The site on this VOC domain-containing protein, from an unclassified Cellvibrio, poses a mixed chemical problem. A helix, a loop and a short strand present greasy side chains among charged ones and exposed backbone, so a binder has to cover the hydrocarbon without stranding the polar groups. All structures and outcomes here are computed predictions, not measurements.

Target sequence: MRWQSLSVKDPIESAKRYQRLFSAHVMELKNTLGESSFYMNLGGACLKLAAAPCVNADSQQRIELRMKEKDIFSIVDSLIQARELFQIESTTGNLFYTDVDGNIFEIVCIK

Starting nanobody: DVQLVESGGGSVQAGGSLRLSCAASGRTSDIQVNAWFRQAPGKEREFVVAIVKVFGRASYADSVKGRFTISVDNAKDTVYLQMNSLKPEDTAVYYCAARGYDPSLGKMTEYWGLGTQVTVSS

Numbering runs sequentially along each chain, without an antibody scheme. Each candidate carries one binder mutation and is compared with the parent, the best design so far.

## Framing the helix at position 59

After S59->N, the binder is predicted to lose a great deal of affinity. The parent's CDR2 serine rests against target F73 and D77 and hydrogen-bonds to the aspartate. Asparagine may be too long for that geometry, but the model cannot place this candidate reliably.

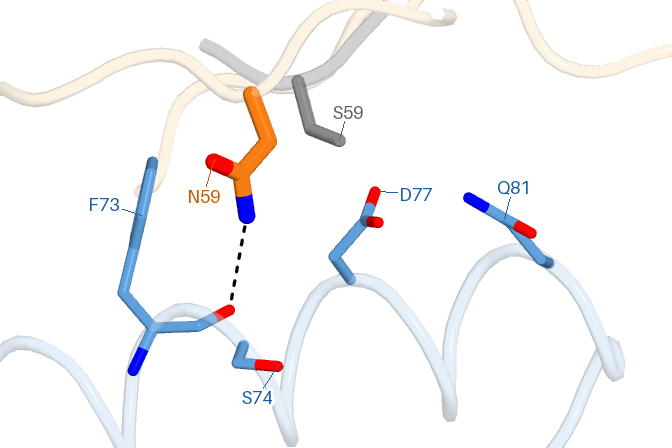
S59->N near target F73, S74, D77 and Q81, with the old side chain gray, the new one orange and target residues blue. In every panel, a dashed line is a polar contact in that particular model; the description keeps to bonds found in a majority of the models.

## Proline at 55

For F55->P, we'd expect much weaker binding than the parent's. The CDR2 phenylalanine lies against target E69, I72, F73 and G93. Proline removes the aromatic face and constrains the backbone, and either could explain why no dependable pose emerges.

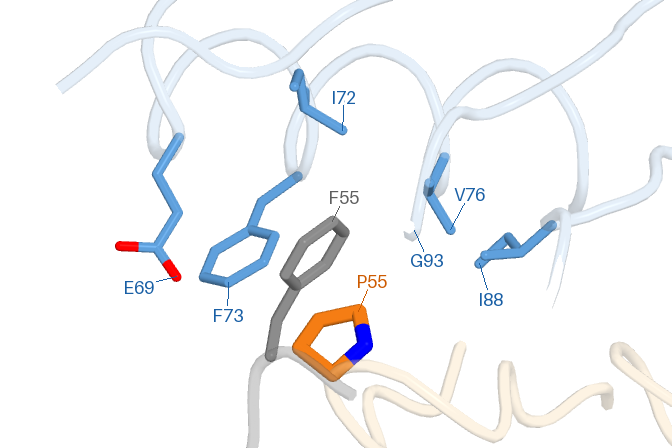
F55->P near target E69, I72, F73, V76, I88 and G93.

## Leucine at 32

Q32->L appears to compromise predicted binding severely. In CDR1, the glutamine touches target I88 and hydrogen-bonds to its backbone. Leucine has similar bulk but no polar tip, so the missing bond is a plausible cause, though the candidate's placement is uncertain.

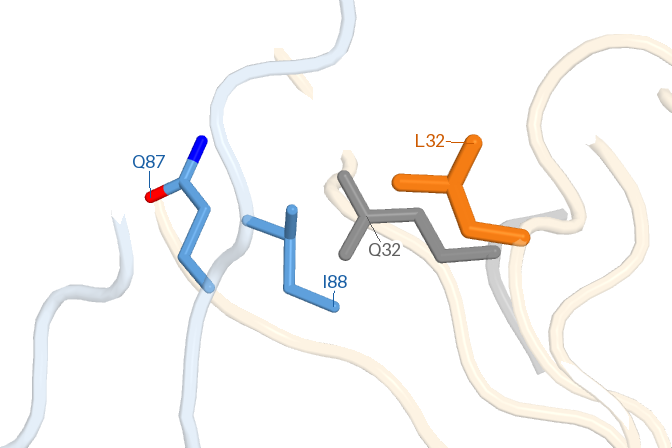
Q32->L, laid onto the parent's pose, near target Q87 and I88.

## Methionine at 33

With V33->M, modelled affinity falls below the parent's. This CDR1 valine sits against target I80 and F86. Methionine is also hydrophobic, so length or shape may be the trouble, but there is no trustworthy pose to check.

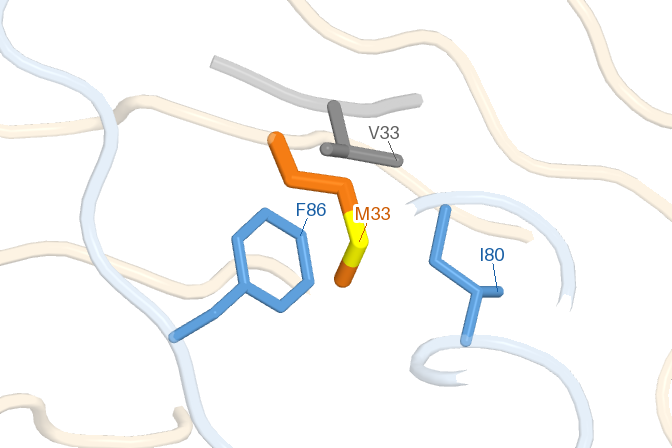
V33->M near target I80 and F86.

## Valine at 32

We'd expect Q32->V to bind far more weakly than the parent, and it too fails to dock convincingly. Like leucine, valine cannot offer a side-chain hydrogen bond to the backbone of target I88. Together they suggest that this strand needs a polar partner.

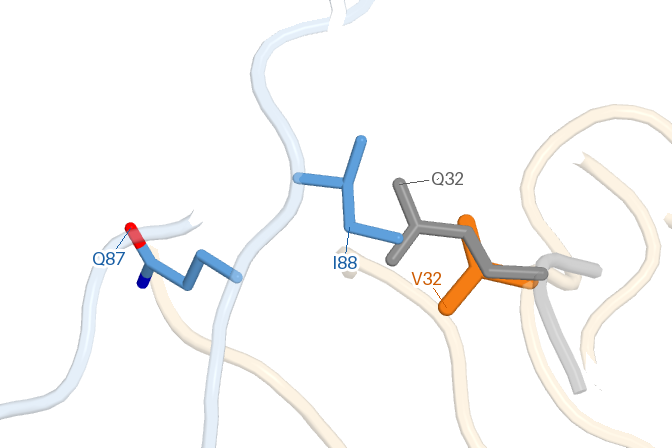
Q32->V near target Q87 and I88.

## Isoleucine at 55

F55->I appears to cut predicted binding sharply. Isoleucine keeps the greasy character and avoids proline's constraint, yet its position on the target is unresolved. I infer that the patch around target I72 and F73 prefers a broad, flat ring.

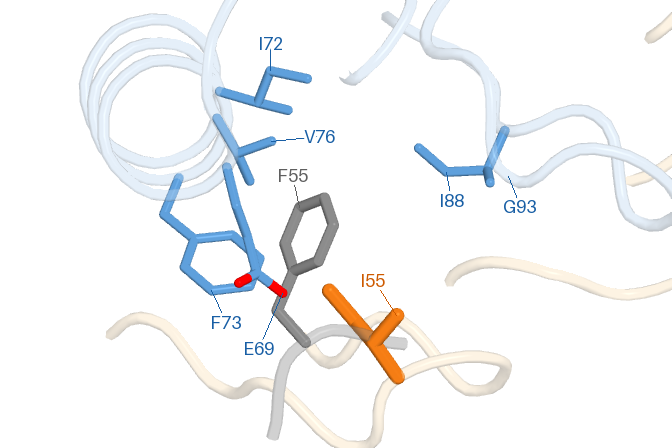
F55->I near target E69, I72, F73, V76, I88 and G93.

## Isoleucine at 54

After V54->I, the model predicts a loss in affinity. The CDR2 valine contacts target I88 and S90. There may be no room for another carbon, although without a reliable pose that remains a guess.

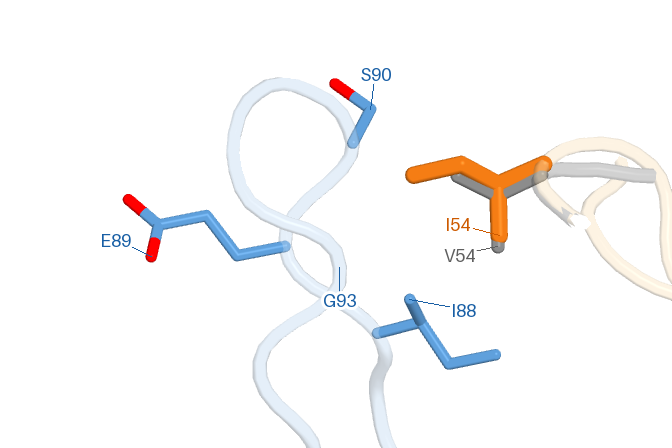
V54->I near target I88, E89, S90 and G93.

## Tryptophan at 55

For F55->W, we'd expect stronger binding, and this candidate becomes the parent. The indole keeps target I72 and F73, gives up E69 and G93, and reaches V76 and I88. A larger aromatic face probably bridges helix and strand better, which fits the results with proline and isoleucine.

The rest of the interface adjusts. Binder V52 leaves target F73 and V76, and V54 leaves S90. In CDR3, R99 and M108 pick up target L85, and R99 gains a hydrogen bond to the I80 backbone.

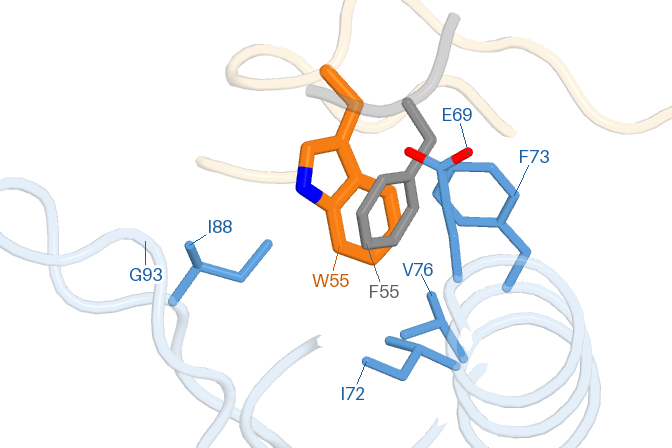
F55->W near target E69, I72, F73, V76, I88 and G93.

## Serine at 109

T109->S appears to weaken predicted binding relative to the new parent. Neither side chain at this CDR3 position holds a lasting contact with the target, but binder R99 loses its bond to the target I80 backbone. The effect may be indirect, through the shape of the loop.

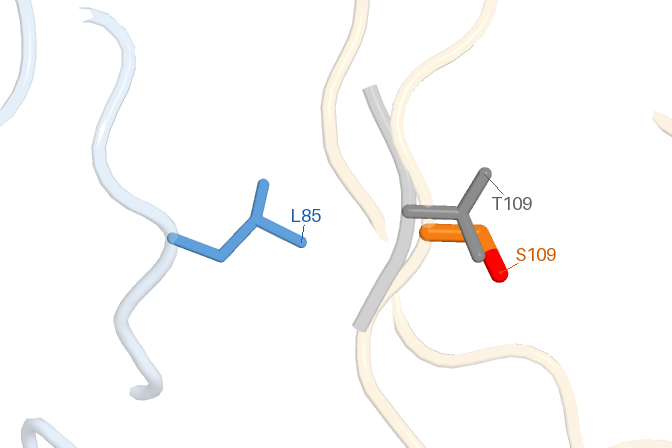
T109->S near target L85.

## Isoleucine at 108

After M108->I, computed affinity drops. Methionine and isoleucine both lie against target L85, F86 and Q87, so the contacts don't explain it. A flexible, unbranched chain may simply follow this surface more closely.

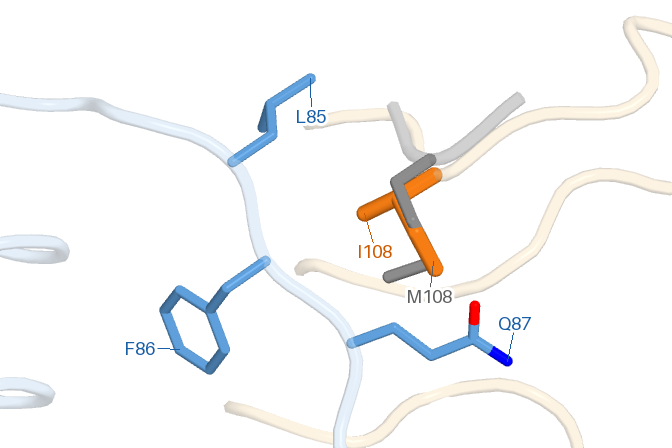
M108->I near target L85, F86 and Q87.

## Lysine at 99

For R99->K, expected binding is weaker than the parent's. Arginine hydrogen-bonds to the backbone of target I80 and E84 and leans on R83 and L85, whereas lysine only grazes the loop. Keeping the charge is evidently not enough, perhaps because the backbone needs a planar group that can bond in several directions.

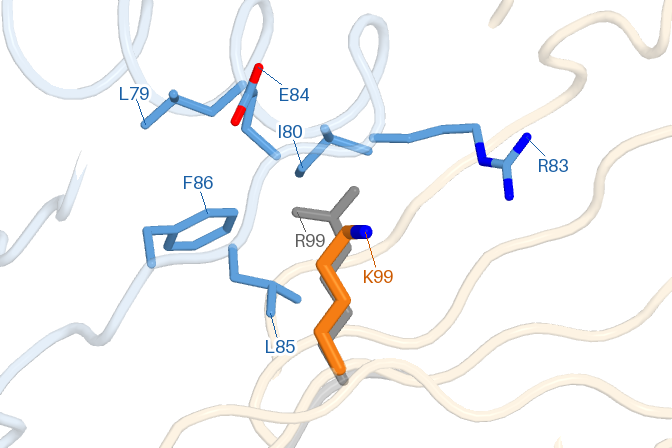
R99->K near target L79, I80, R83, E84, L85 and F86.

## Glutamine at 108

M108->Q appears to damage predicted binding badly, leaving no credible pose. Glutamine is unbranched like methionine, but would bring a polar amide to target L85 and F86. Taken with isoleucine, this suggests that hydrophobicity matters most here and shape comes second.

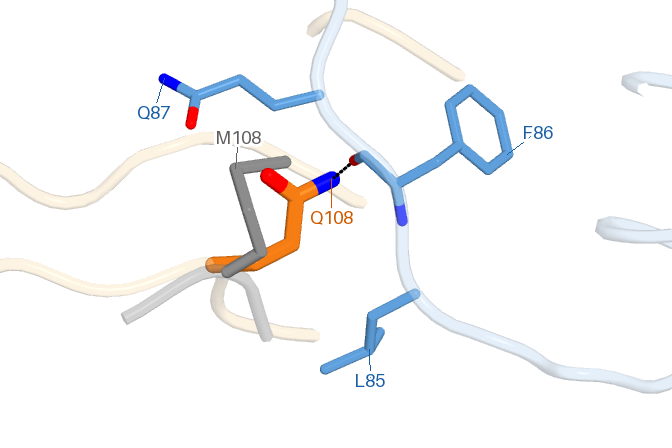
M108->Q near target L85, F86 and Q87.

## Tryptophan at 109

With T109->W, the binder is predicted to lose affinity. The indole finds no steady partner on the target, and binder R99 again lets go of the target I80 backbone. Since smaller and larger residues both do this, threonine may help hold CDR3 in shape.

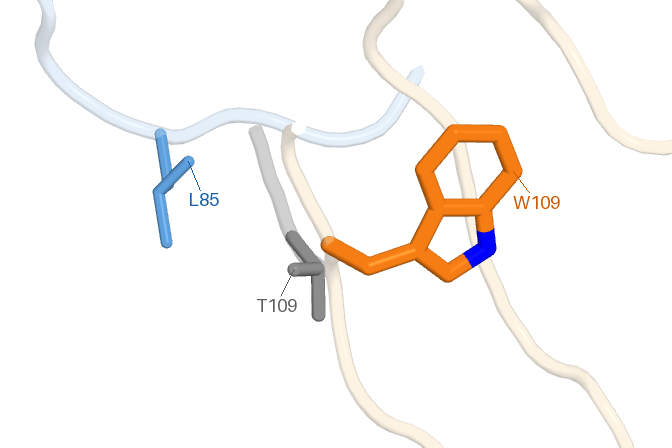
T109->W near target L85.

## Methionine at 50

We'd expect A50->M to bind less well than the parent. This CDR2 alanine touches only target I80, while methionine also reaches F73 and D77. Around it, binder V52 regains target F73, V54 trades I88 for S90, W55 trades V76 for E69, and R99 loses its bond to I80. The added bulk seems to push the binder partway back toward its starting arrangement.

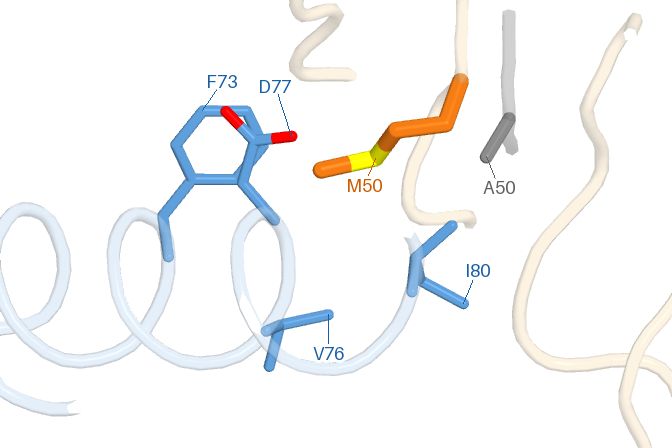
A50->M near target F73, V76, D77 and I80.

## Glutamine at 99

R99->Q appears to boost predicted binding, and the candidate takes over as parent. Glutamine gives up arginine's contacts with target I80 and R83, keeps the backbone bond to E84, adds one to F86, and nestles against L85 and F86. Binder Q32 also gains a bond to the target F86 backbone while losing its packing against I88.

An amide can both donate and accept hydrogen bonds, which suits exposed backbone. Unlike arginine or lysine, it also brings no positive charge near target R83. Either may help, and the bond to I80 is apparently dispensable.

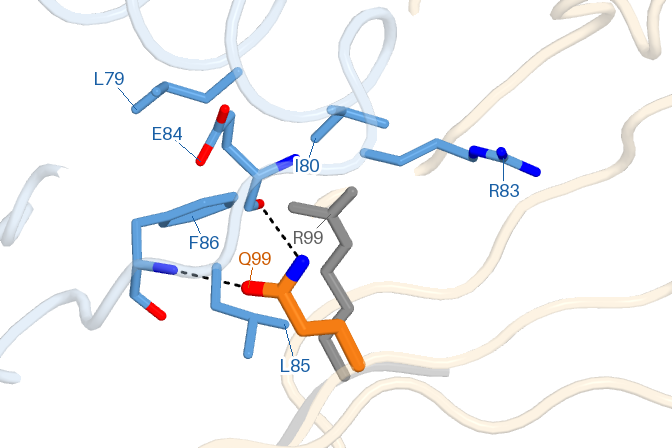
R99->Q near target L79, I80, R83, E84, L85 and F86.

## Tyrosine at 99

After Q99->Y, the model predicts a large loss in affinity. Tyrosine retains glutamine's contacts and even adds a bond to the target L85 backbone, so its own contacts don't explain the result. Binder Q32, however, loses its bond to target F86 and settles back against I88. The ring may be too bulky for the fit that glutamine allows.

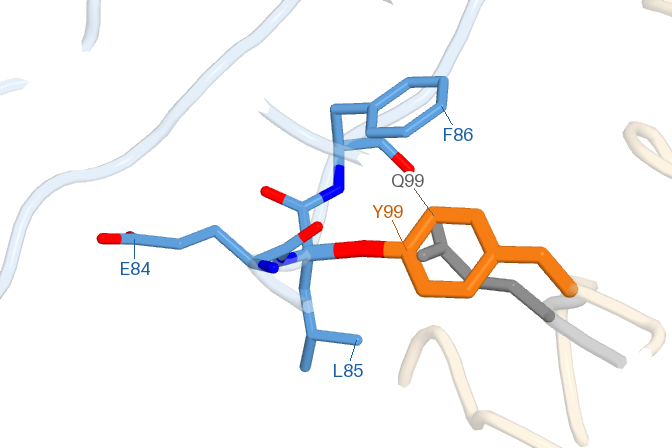
Q99->Y near target E84, L85 and F86.

## The resulting design

The best design carries F55->W and R99->Q. It is predicted to bind far better than the starting nanobody, with moderate confidence in the modelled interface.

Final sequence: DVQLVESGGGSVQAGGSLRLSCAASGRTSDIQVNAWFRQAPGKEREFVVAIVKVWGRASYADSVKGRFTISVDNAKDTVYLQMNSLKPEDTAVYYCAAQGYDPSLGKMTEYWGLGTQVTVSS

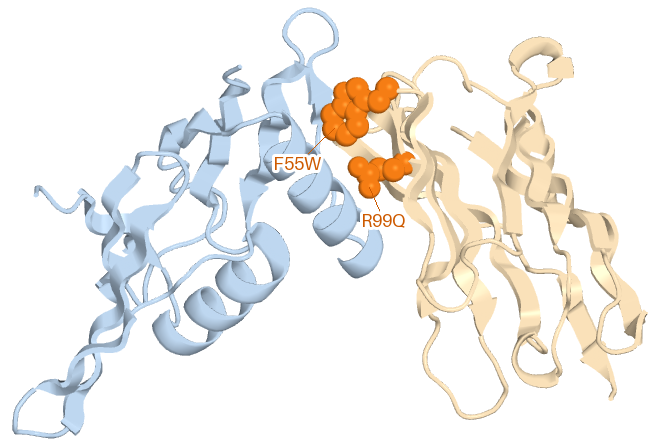
The whole final complex, with the target pale blue, the binder pale orange and the side chains that differ from the start as orange spheres.

## What this target wants

The predictions favor a large aromatic at binder position 55, spanning target I72, F73, V76 and I88. They favor glutamine at 32 and 99, bonding to the target backbone at E84, F86 and I88, and a flexible hydrophobic methionine at 108 beside L85 and F86. Small side chains are preferred at V33, A50 and V54, as is serine at 59 opposite target D77, and threonine at 109 appears worth keeping.

In the final model, binder R57 also forms a salt bridge with target D77, framework F47 covers I80 and Q81, and F37 and W112 meet R83. Binder R45 sits near that same target arginine, a possible repulsion. None of these positions is varied here.

The predictions argue against hydrocarbon at 32, proline or isoleucine at 55, branching or polarity at 108, lysine or tyrosine at 99, and extra bulk where a small residue already fits. On this site, a side chain that touches more of the target does not necessarily improve predicted binding.